# Recognition of a GyrI-like protein by a helical minibinder

The target is a GyrI-like domain-containing protein from Bacteroidota, or possibly one domain of it.

Target sequence: MDIIEFKEDIPAFYVEAEGFPSGVKEAHDKLHSLLSGDEDRPYYGISHNTEDRGIVYRAAAREMFPGEAQSLGCKGFLVAKGSYLAETLHHWRKEEGIIALTFQKLLHHPSIDPNGYCLEIYHPTGYVQCMVKLDDELLKIKSRI

Starting binder, 80 residues: NNEEEFVELLEEFIDKLFELLKELSKDGDPDMIEYAKEFAQEFIDEHSDTFEFTDRQIKLIKFAAQFLAATFLAEAEAKQ

A model of the two together, with the target as the first chain:
Amino acid sequence: MDIIEFKEDIPAFYVEAEGFPSGVKEAHDKLHSLLSGDEDRPYYGISHNTEDRGIVYRAAAREMFPGEAQSLGCKGFLVAKGSYLAETLHHWRKEEGIIALTFQKLLHHPSIDPNGYCLEIYHPTGYVQCMVKLDDELLKIKSRI
Amino acid sequence: NNEEEFVELLEEFIDKLFELLKELSKDGDPDMIEYAKEFAQEFIDEHSDTFEFTDRQIKLIKFAAQFLAATFLAEAEAKQ
Repeated sequence: MDIIEFKEDIPAFYVEAEGFPSGVKEAHDKLHSLLSGDEDRPYYGISHNTEDRGIVYRAAAREMFPGEAQSLGCKGFLVAKGSYLAETLHHWRKEEGIIALTFQKLLHHPSIDPNGYCLEIYHPTGYVQCMVKLDDELLKIKSRI
Repeated sequence: NNEEEFVELLEEFIDKLFELLKELSKDGDPDMIEYAKEFAQEFIDEHSDTFEFTDRQIKLIKFAAQFLAATFLAEAEAKQ
């Protein structure tokens, strides 16, 4: 379990799930279909809370060149720069509930941003990173002490 | 307010909630998020006599509850 820092926002584009959790699989399927099953880029699962709709889920892919999202008719999104608490999983497809078990380990960190979100990064090499956004301002304060 | 004590309470909360959600997930119950929120409020109320939670700490417990439940639901749905 490591702290990972993104130095810059990461450009992505997405299909928003029509509901949660019922729309999650369909959103991923639509995204992969738009990209003709491209397996050579990172894909993302992004969960965030909204005031009016509760949890909203986005299936996203890294934008590999400018204008790609627009050419596909997708909305753009920036994966926020800053610090994340992360755990890397190999062979995650073989074990039911391993992602939830991993977030059990991540979600009791005291420096989590309570206004943040959870992120999964599905790498083309077949591993996944389970991540939760940390509170950058709190980390700055703690590092000065 | 002792941060070490809060970390222990948060860990206890998450461990208890995980076991509860694991049982509920056998039925694929879409109300898991609401149930997790209610469990979080009950946990806060139960311990407020002996520990004074800050607003941030309350938000963390509720964040953890909501997103742990959401992770169960999203993982189950994605693997159908």

The target site combines a helix bearing I99, F103 and L107, strands bearing I55 and C118, and loops around F20, G97 and P114. The binder meets it mainly through helix 3, supported by helix 1. All structures and effects described here come from computation rather than experiment. Each candidate is made from, and compared with, the best design so far, called the incumbent.

## F18→Y and T71→I

F18, on binder helix 1, touches target L101 and Q104; T71, on helix 3, meets I99, A100 and F103. Bearing both mutations, the binder is predicted to bind more strongly and becomes the incumbent. Both positions keep their partners, and I71 adds target C118. Isoleucine plausibly suits this nonpolar patch, although neither mutation is tested alone.

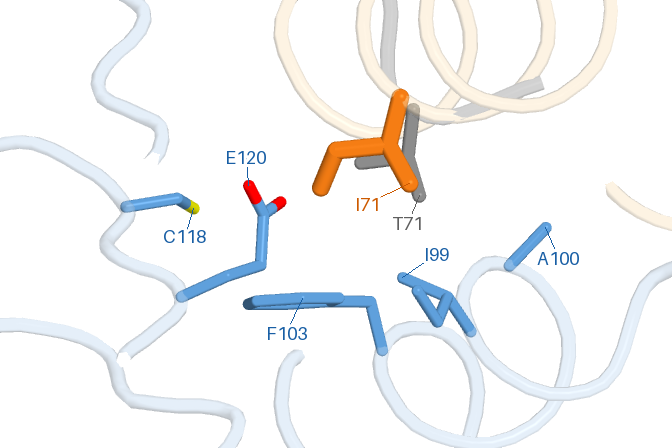
T71→I beside target I99, A100, F103 and C118, with the old side chain gray, the new orange and target residues blue. Only one of the repeated predictions is pictured each time, with dashes for its possible hydrogen bonds; the text follows the consensus of the predictions, so the two can differ.

## D15→Y and L68→I

On helix 1, D15 hydrogen-bonds to target Q104; on helix 3, L68 rests against F103 and L107. With this pair, the binder ends up binding far worse in the model. Y15 only grazes Q104, and I68 trades F103 for Q104. Either the lost bond or poorer nonpolar packing could be responsible.

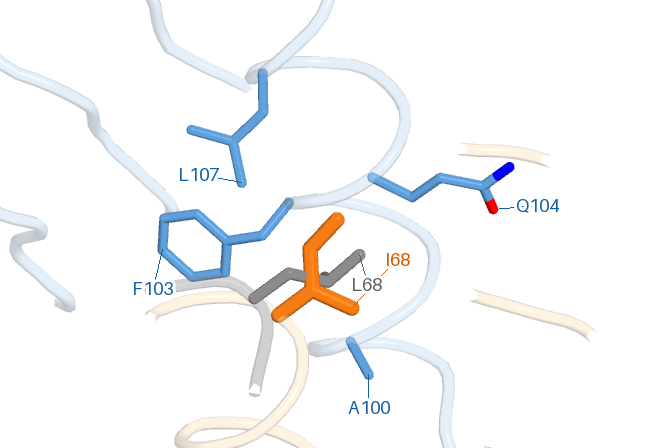
L68→I beside target F103, Q104 and L107.

## I14→T and R56→K

I14, on helix 1, touches target Q104 and H108. R56, on helix 3, bonds to the backbone of target P110 and I112, touches P114 and pairs with D135. In this variant, the predicted hold is much weaker. T14 bonds to H108 but leaves Q104, while K56 merely brushes P114. Lysine probably cannot reproduce arginine's spread of hydrogen bonds, though threonine's polarity may also cost.

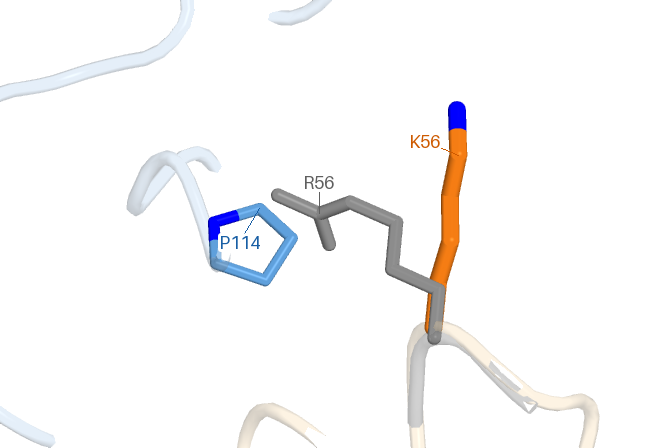
R56→K near target P114, with the old binder laid onto the new pose.

## E75→R and K79→R

Near the end of helix 3, E75 hydrogen-bonds to the target backbone from G97 to A100, and K79 touches E96. Bearing two arginines, the binder is expected to bind less strongly. R75 bonds to target Y122 instead, and R79 forms a salt bridge with E96. Glutamate likely caps the exposed amides at the start of the target helix, which arginine cannot do.

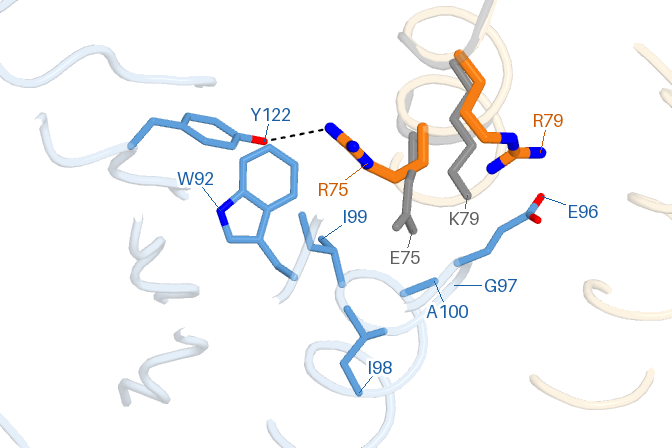
E75→R and K79→R near target E96 through A100 and Y122.

## E3→A and A74→P

E3, on helix 1, forms a salt bridge with target K142; A74, on helix 3, touches target F20 and Y57. As for this candidate, computed binding ends up far worse. Neither new residue keeps a steady contact, and the binder shifts position. Proline, lacking a backbone amide hydrogen, probably distorts helix 3.

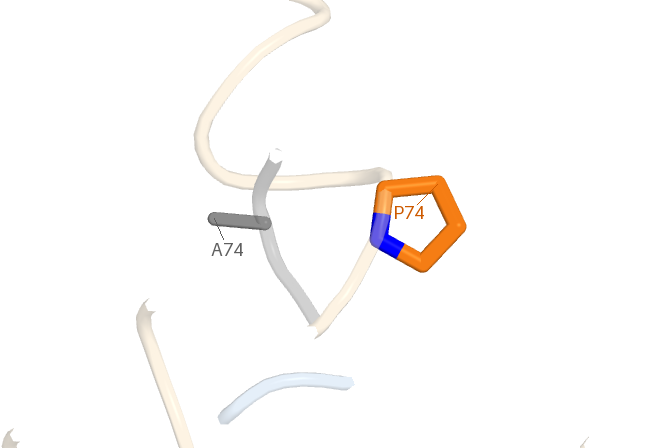
A74→P, with the old binder laid onto the new pose.

## F63→M and E77→V

On helix 3, F63 nestles among target L107, I112, P114, G116, Y117, C118 and V132, while E77 meets P21, S22 and V24. The variant's modelled hold is much weaker. M63 retains only P114, and V77 only P21. The flexible methionine seems a poor substitute for a pocket-filling ring, although valine may share the blame.

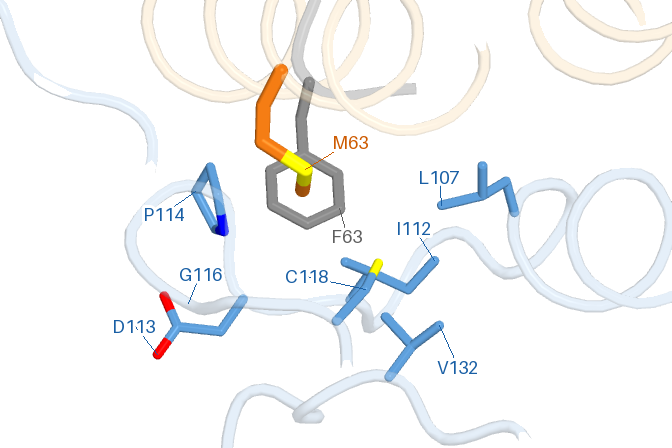
F63→M among target L107, I112, P114, C118 and V132.

## L73→F and E75→N

Binder L73 lies against target F20 and P21, and E75 engages the backbone from G97 to A100. Carrying these mutations, the binder is predicted to bind far less strongly. F73 loses F20, and N75 makes only glancing contact. Shorter and uncharged, asparagine apparently cannot maintain the cap.

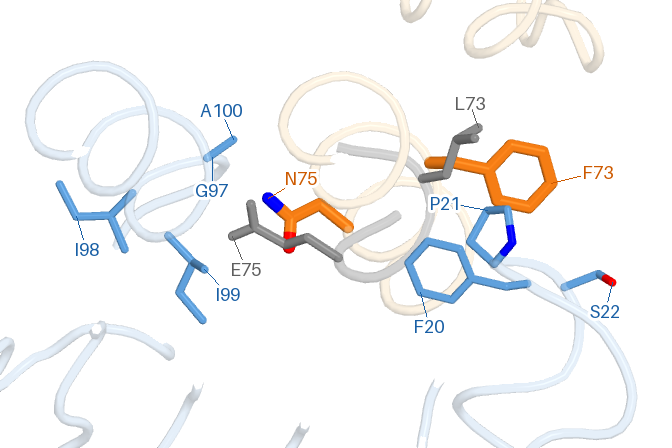
L73→F and E75→N near target F20, P21 and G97 through A100.

## E3→A and F72→M

Binder E3 pairs with target K142, and F72 touches A100. Here the binder ends up with about the same predicted binding. M72 still touches A100, while the salt bridge disappears. That bridge looks dispensable, which points to proline as the problem when E3→A accompanies A74→P.

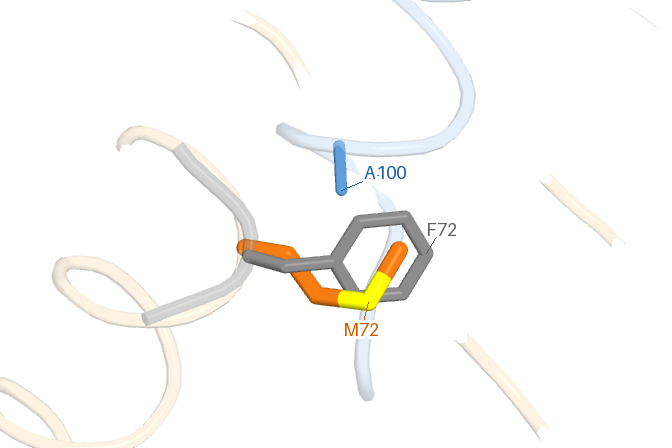
F72→M beside target A100.

## F67→D and E75→S

F67, midway along helix 3, covers target S47, H48, I55, Y117 and C118; E75 caps the target helix. In this variant, the computed hold is weaker. D67 keeps only C118, and S75 has no stable partner. Losing the aromatic surface and losing the cap may both contribute.

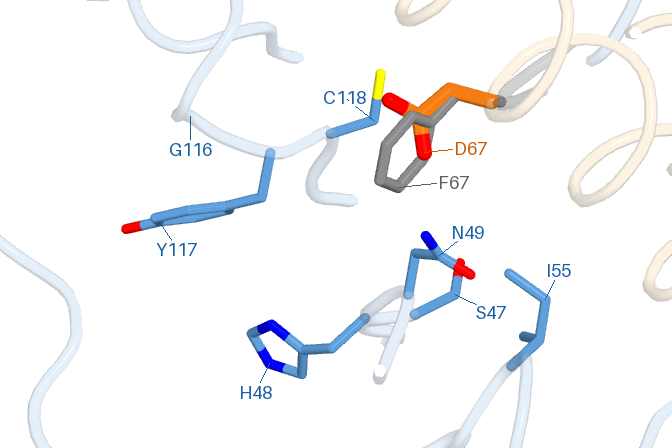
F67→D near target S47, H48, I55, Y117 and C118.

## E3→N and E77→A

Binder E3 pairs with target K142, while E77 lies along target P21, S22 and V24. Bearing both mutations, the binder is predicted to bind with essentially unchanged strength. N3 loses the bridge, and A77 keeps P21 and V24. Neither charge appears essential.

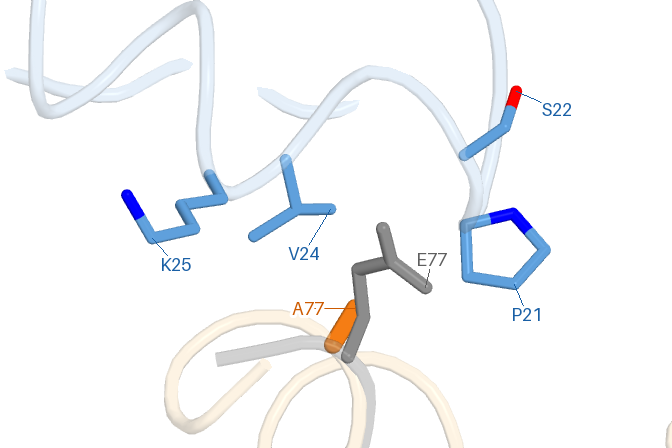
E77→A beside target P21, S22, V24 and K25.

## I14→V and A78→L

Binder I14 touches target Q104 and H108; A78, near the end of helix 3, has no steady partner. With these mutations, modelled binding ends up better, and the candidate becomes the incumbent. V14 adds target L107, and L78 reaches V24 and H28. Leucine plausibly buries unused surface, but its contribution cannot be separated from valine's.

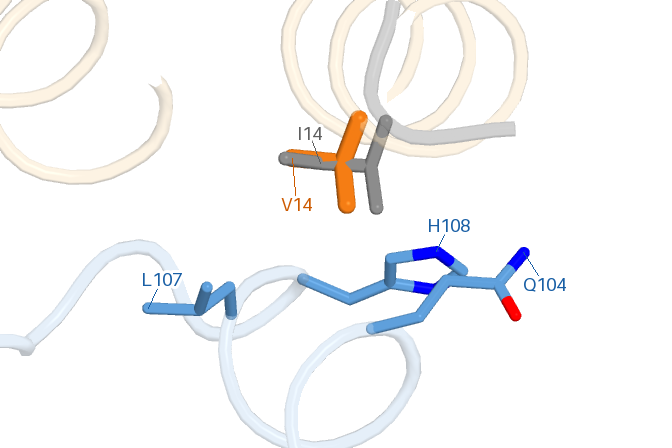
I14→V beside target Q104, L107 and H108.

## E75→T and L78→F

Binder E75 bonds to the backbone from target G97 to A100, and L78 contacts V24 and H28. The variant's expected hold is weaker. T75 touches only I99, while F78 exchanges V24 for Y122. The missing cap is again a likely cause, leaving the ring's own effect uncertain.

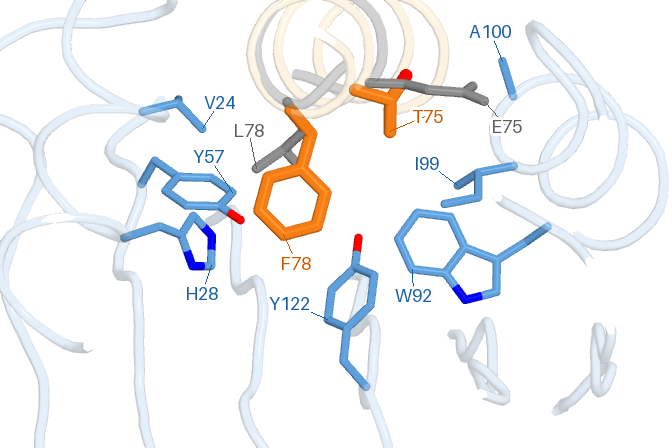
E75→T and L78→F near target V24, H28, I99 and Y122.

## A64→N and F72→I

On helix 3, A64 grazes target L107 and F72 touches A100. So mutated, the binder is computed to bind about as strongly as before. N64 settles against L107, and I72 keeps A100. That small contact seems not to require a ring.

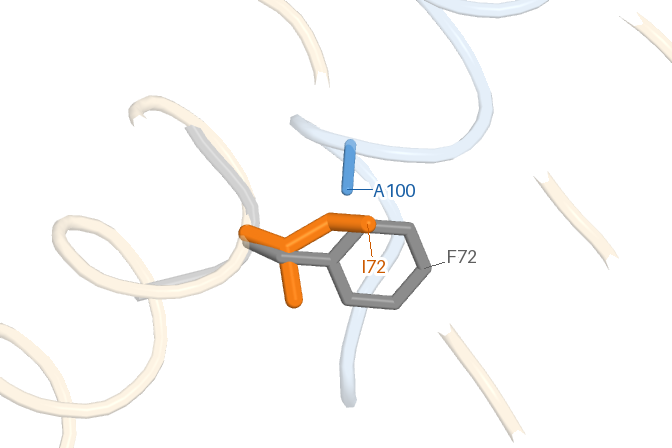
F72→I beside target A100.

## R56→Y and I71→A

Binder R56 bonds to target P110, I112 and D135, and I71 contacts I99, A100, F103 and C118. As for this pair, predicted binding ends up about level. Y56 keeps the I112 backbone bond and lies against target P114 and L138; A71 retains only F103. Tyrosine may replace some of arginine's polar contacts with packing, as lysine does not.

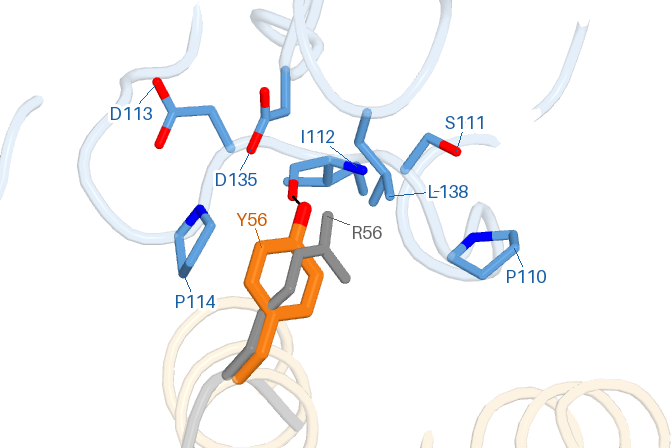
R56→Y near target I112, P114, D135 and L138.

## R56→Y and K79→W

Binder R56 grips the target loop around I112. K79 now bonds to the backbone of target W92 and E95 and touches R93. In this variant, the modelled hold is about unchanged. Y56 again bonds to I112, and W79 lies along target R93 through E96. Aromatic packing may offset lost hydrogen bonds at both positions.

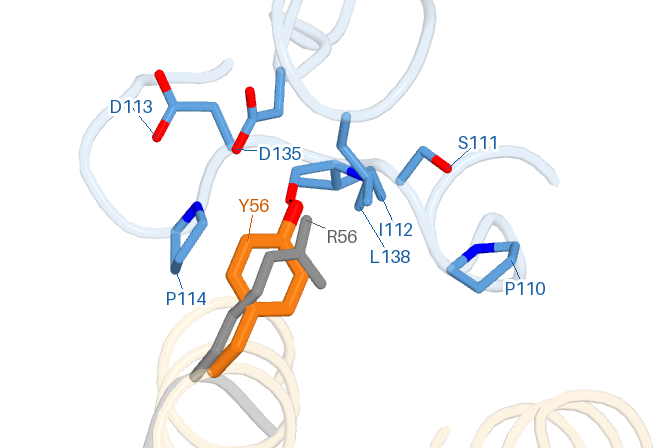
R56→Y beside target P110 through P114, D135 and L138.

## D49→K and I71→A

D49, in a binder loop, has no lasting target contact; I71 occupies the patch around target F103. Bearing these mutations, the binder is expected to bind with similar strength. K49 finds no partner, and A71 touches only F103. Binder F67 and L68 gain contacts that might compensate, so bulk at position 71 seems optional.

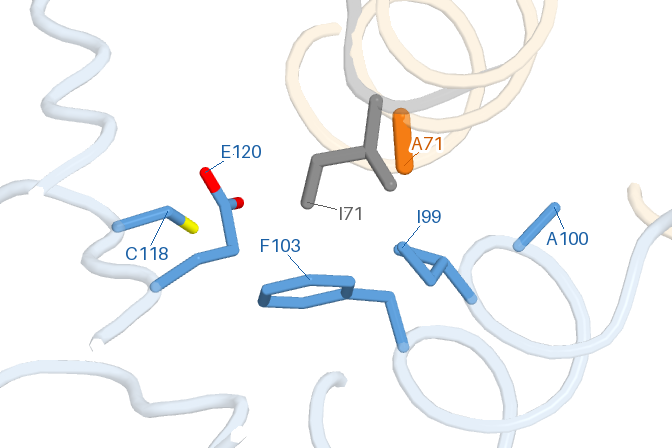
I71→A near target I99, A100, F103 and C118.

## E77→D and K79→S

Binder E77 touches target P21 and V24, and K79 bonds to W92 and E95. The candidate ends up binding about as well in the model. D77 gains hydrogen bonds to the backbone of target V24 and K25, while S79 disengages. Gain and loss may cancel, or both may be small.

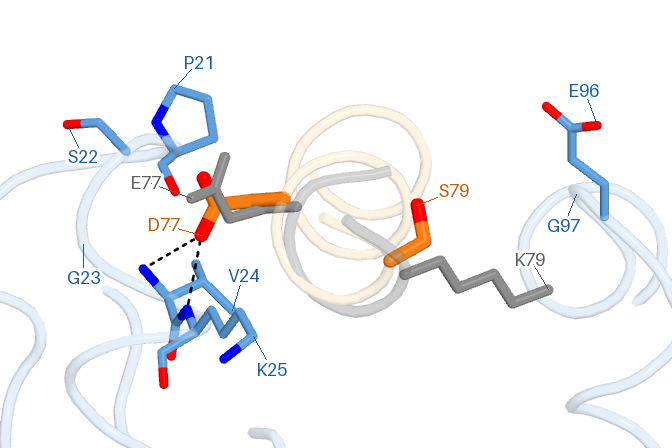
E77→D and K79→S near target P21, V24, K25 and E96.

## A70→V and F72→E

On helix 3, A70 meets target F20 and I55, and F72 meets A100. In this variant, the predicted hold stays much the same. Both replacements keep those partners. Position 70 appears to have some spare room, and position 72 is probably exposed enough to accept a charge.

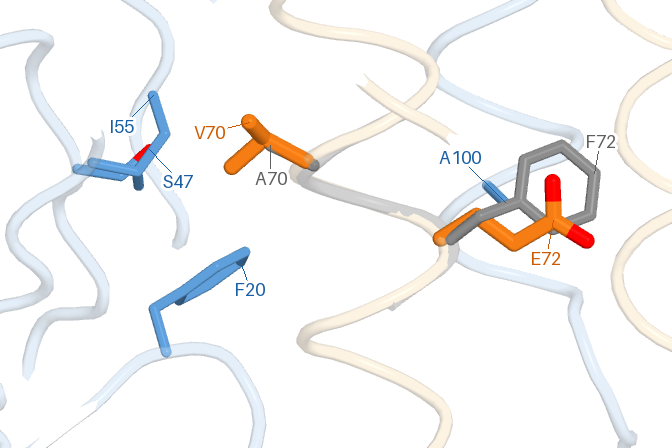
A70→V and F72→E near target F20, I55 and A100.

## L60→F and K79→A

L60, on helix 3, rests on target P110 and I112; K79 bonds to W92 and E95. Bearing this pair, the binder is predicted to bind less strongly. F60 adds target H109, and A79 loses its partners. Since K79→S is tolerated alongside E77→D, the larger ring may fit poorly, but the contacts do not settle the cause.

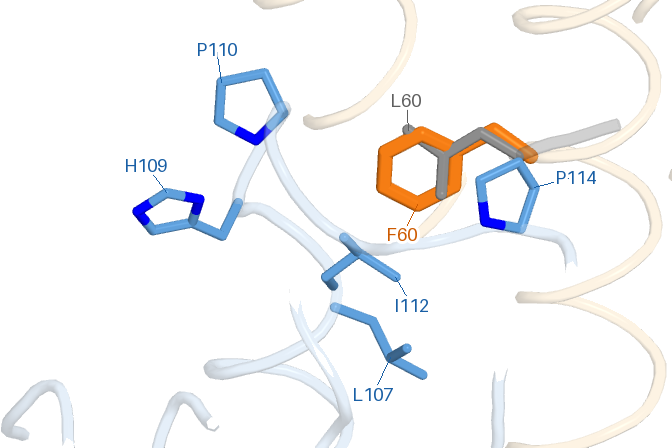
L60→F beside target H109, P110 and I112.

## The design with I14→V, F18→Y, T71→I and A78→L

The best design carries these four mutations. It is predicted to bind far better than the starting binder, and its interface is modelled with confidence.

Final sequence: NNEEEFVELLEEFVDKLYELLKELSKDGDPDMIEYAKEFAQEFIDEHSDTFEFTDRQIKLIKFAAQFLAAIFLAEAELKQ

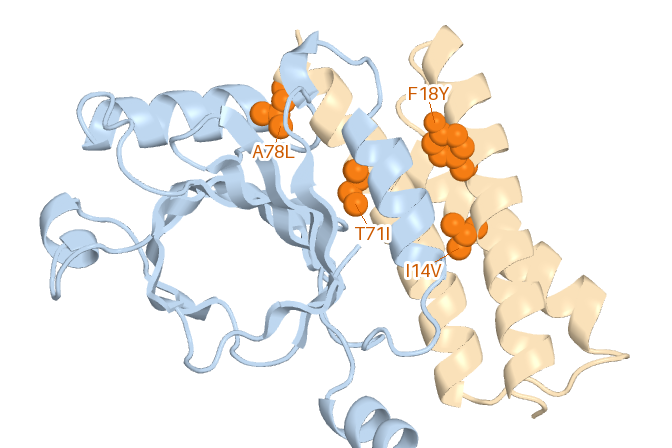
The final complex, with the target pale blue, the binder pale orange and side chains differing from the start as orange spheres.

## What the target asks of a binder

The predictions favor an unbroken helix 3 with aromatic F63 in the pocket near target I112 and V132, F67 against the strands, and E75 capping the target helix. Every candidate replacing E75 fares worse, although each carries a second mutation. Binder position 56 suits arginine or tyrosine, both of which bond to the target's I112 backbone.

Around this core, the predictions favor binder V14 with L78, and Y18 with I71, though alanine also serves at 71. Positions 3 and 72 accept varied chemistry, and 77 and 79 allow some changes. Proline at 74, lysine at 56 and loss of the rings at 63 or 67 are best avoided, and binder D15, L60 and L68 are safest retained.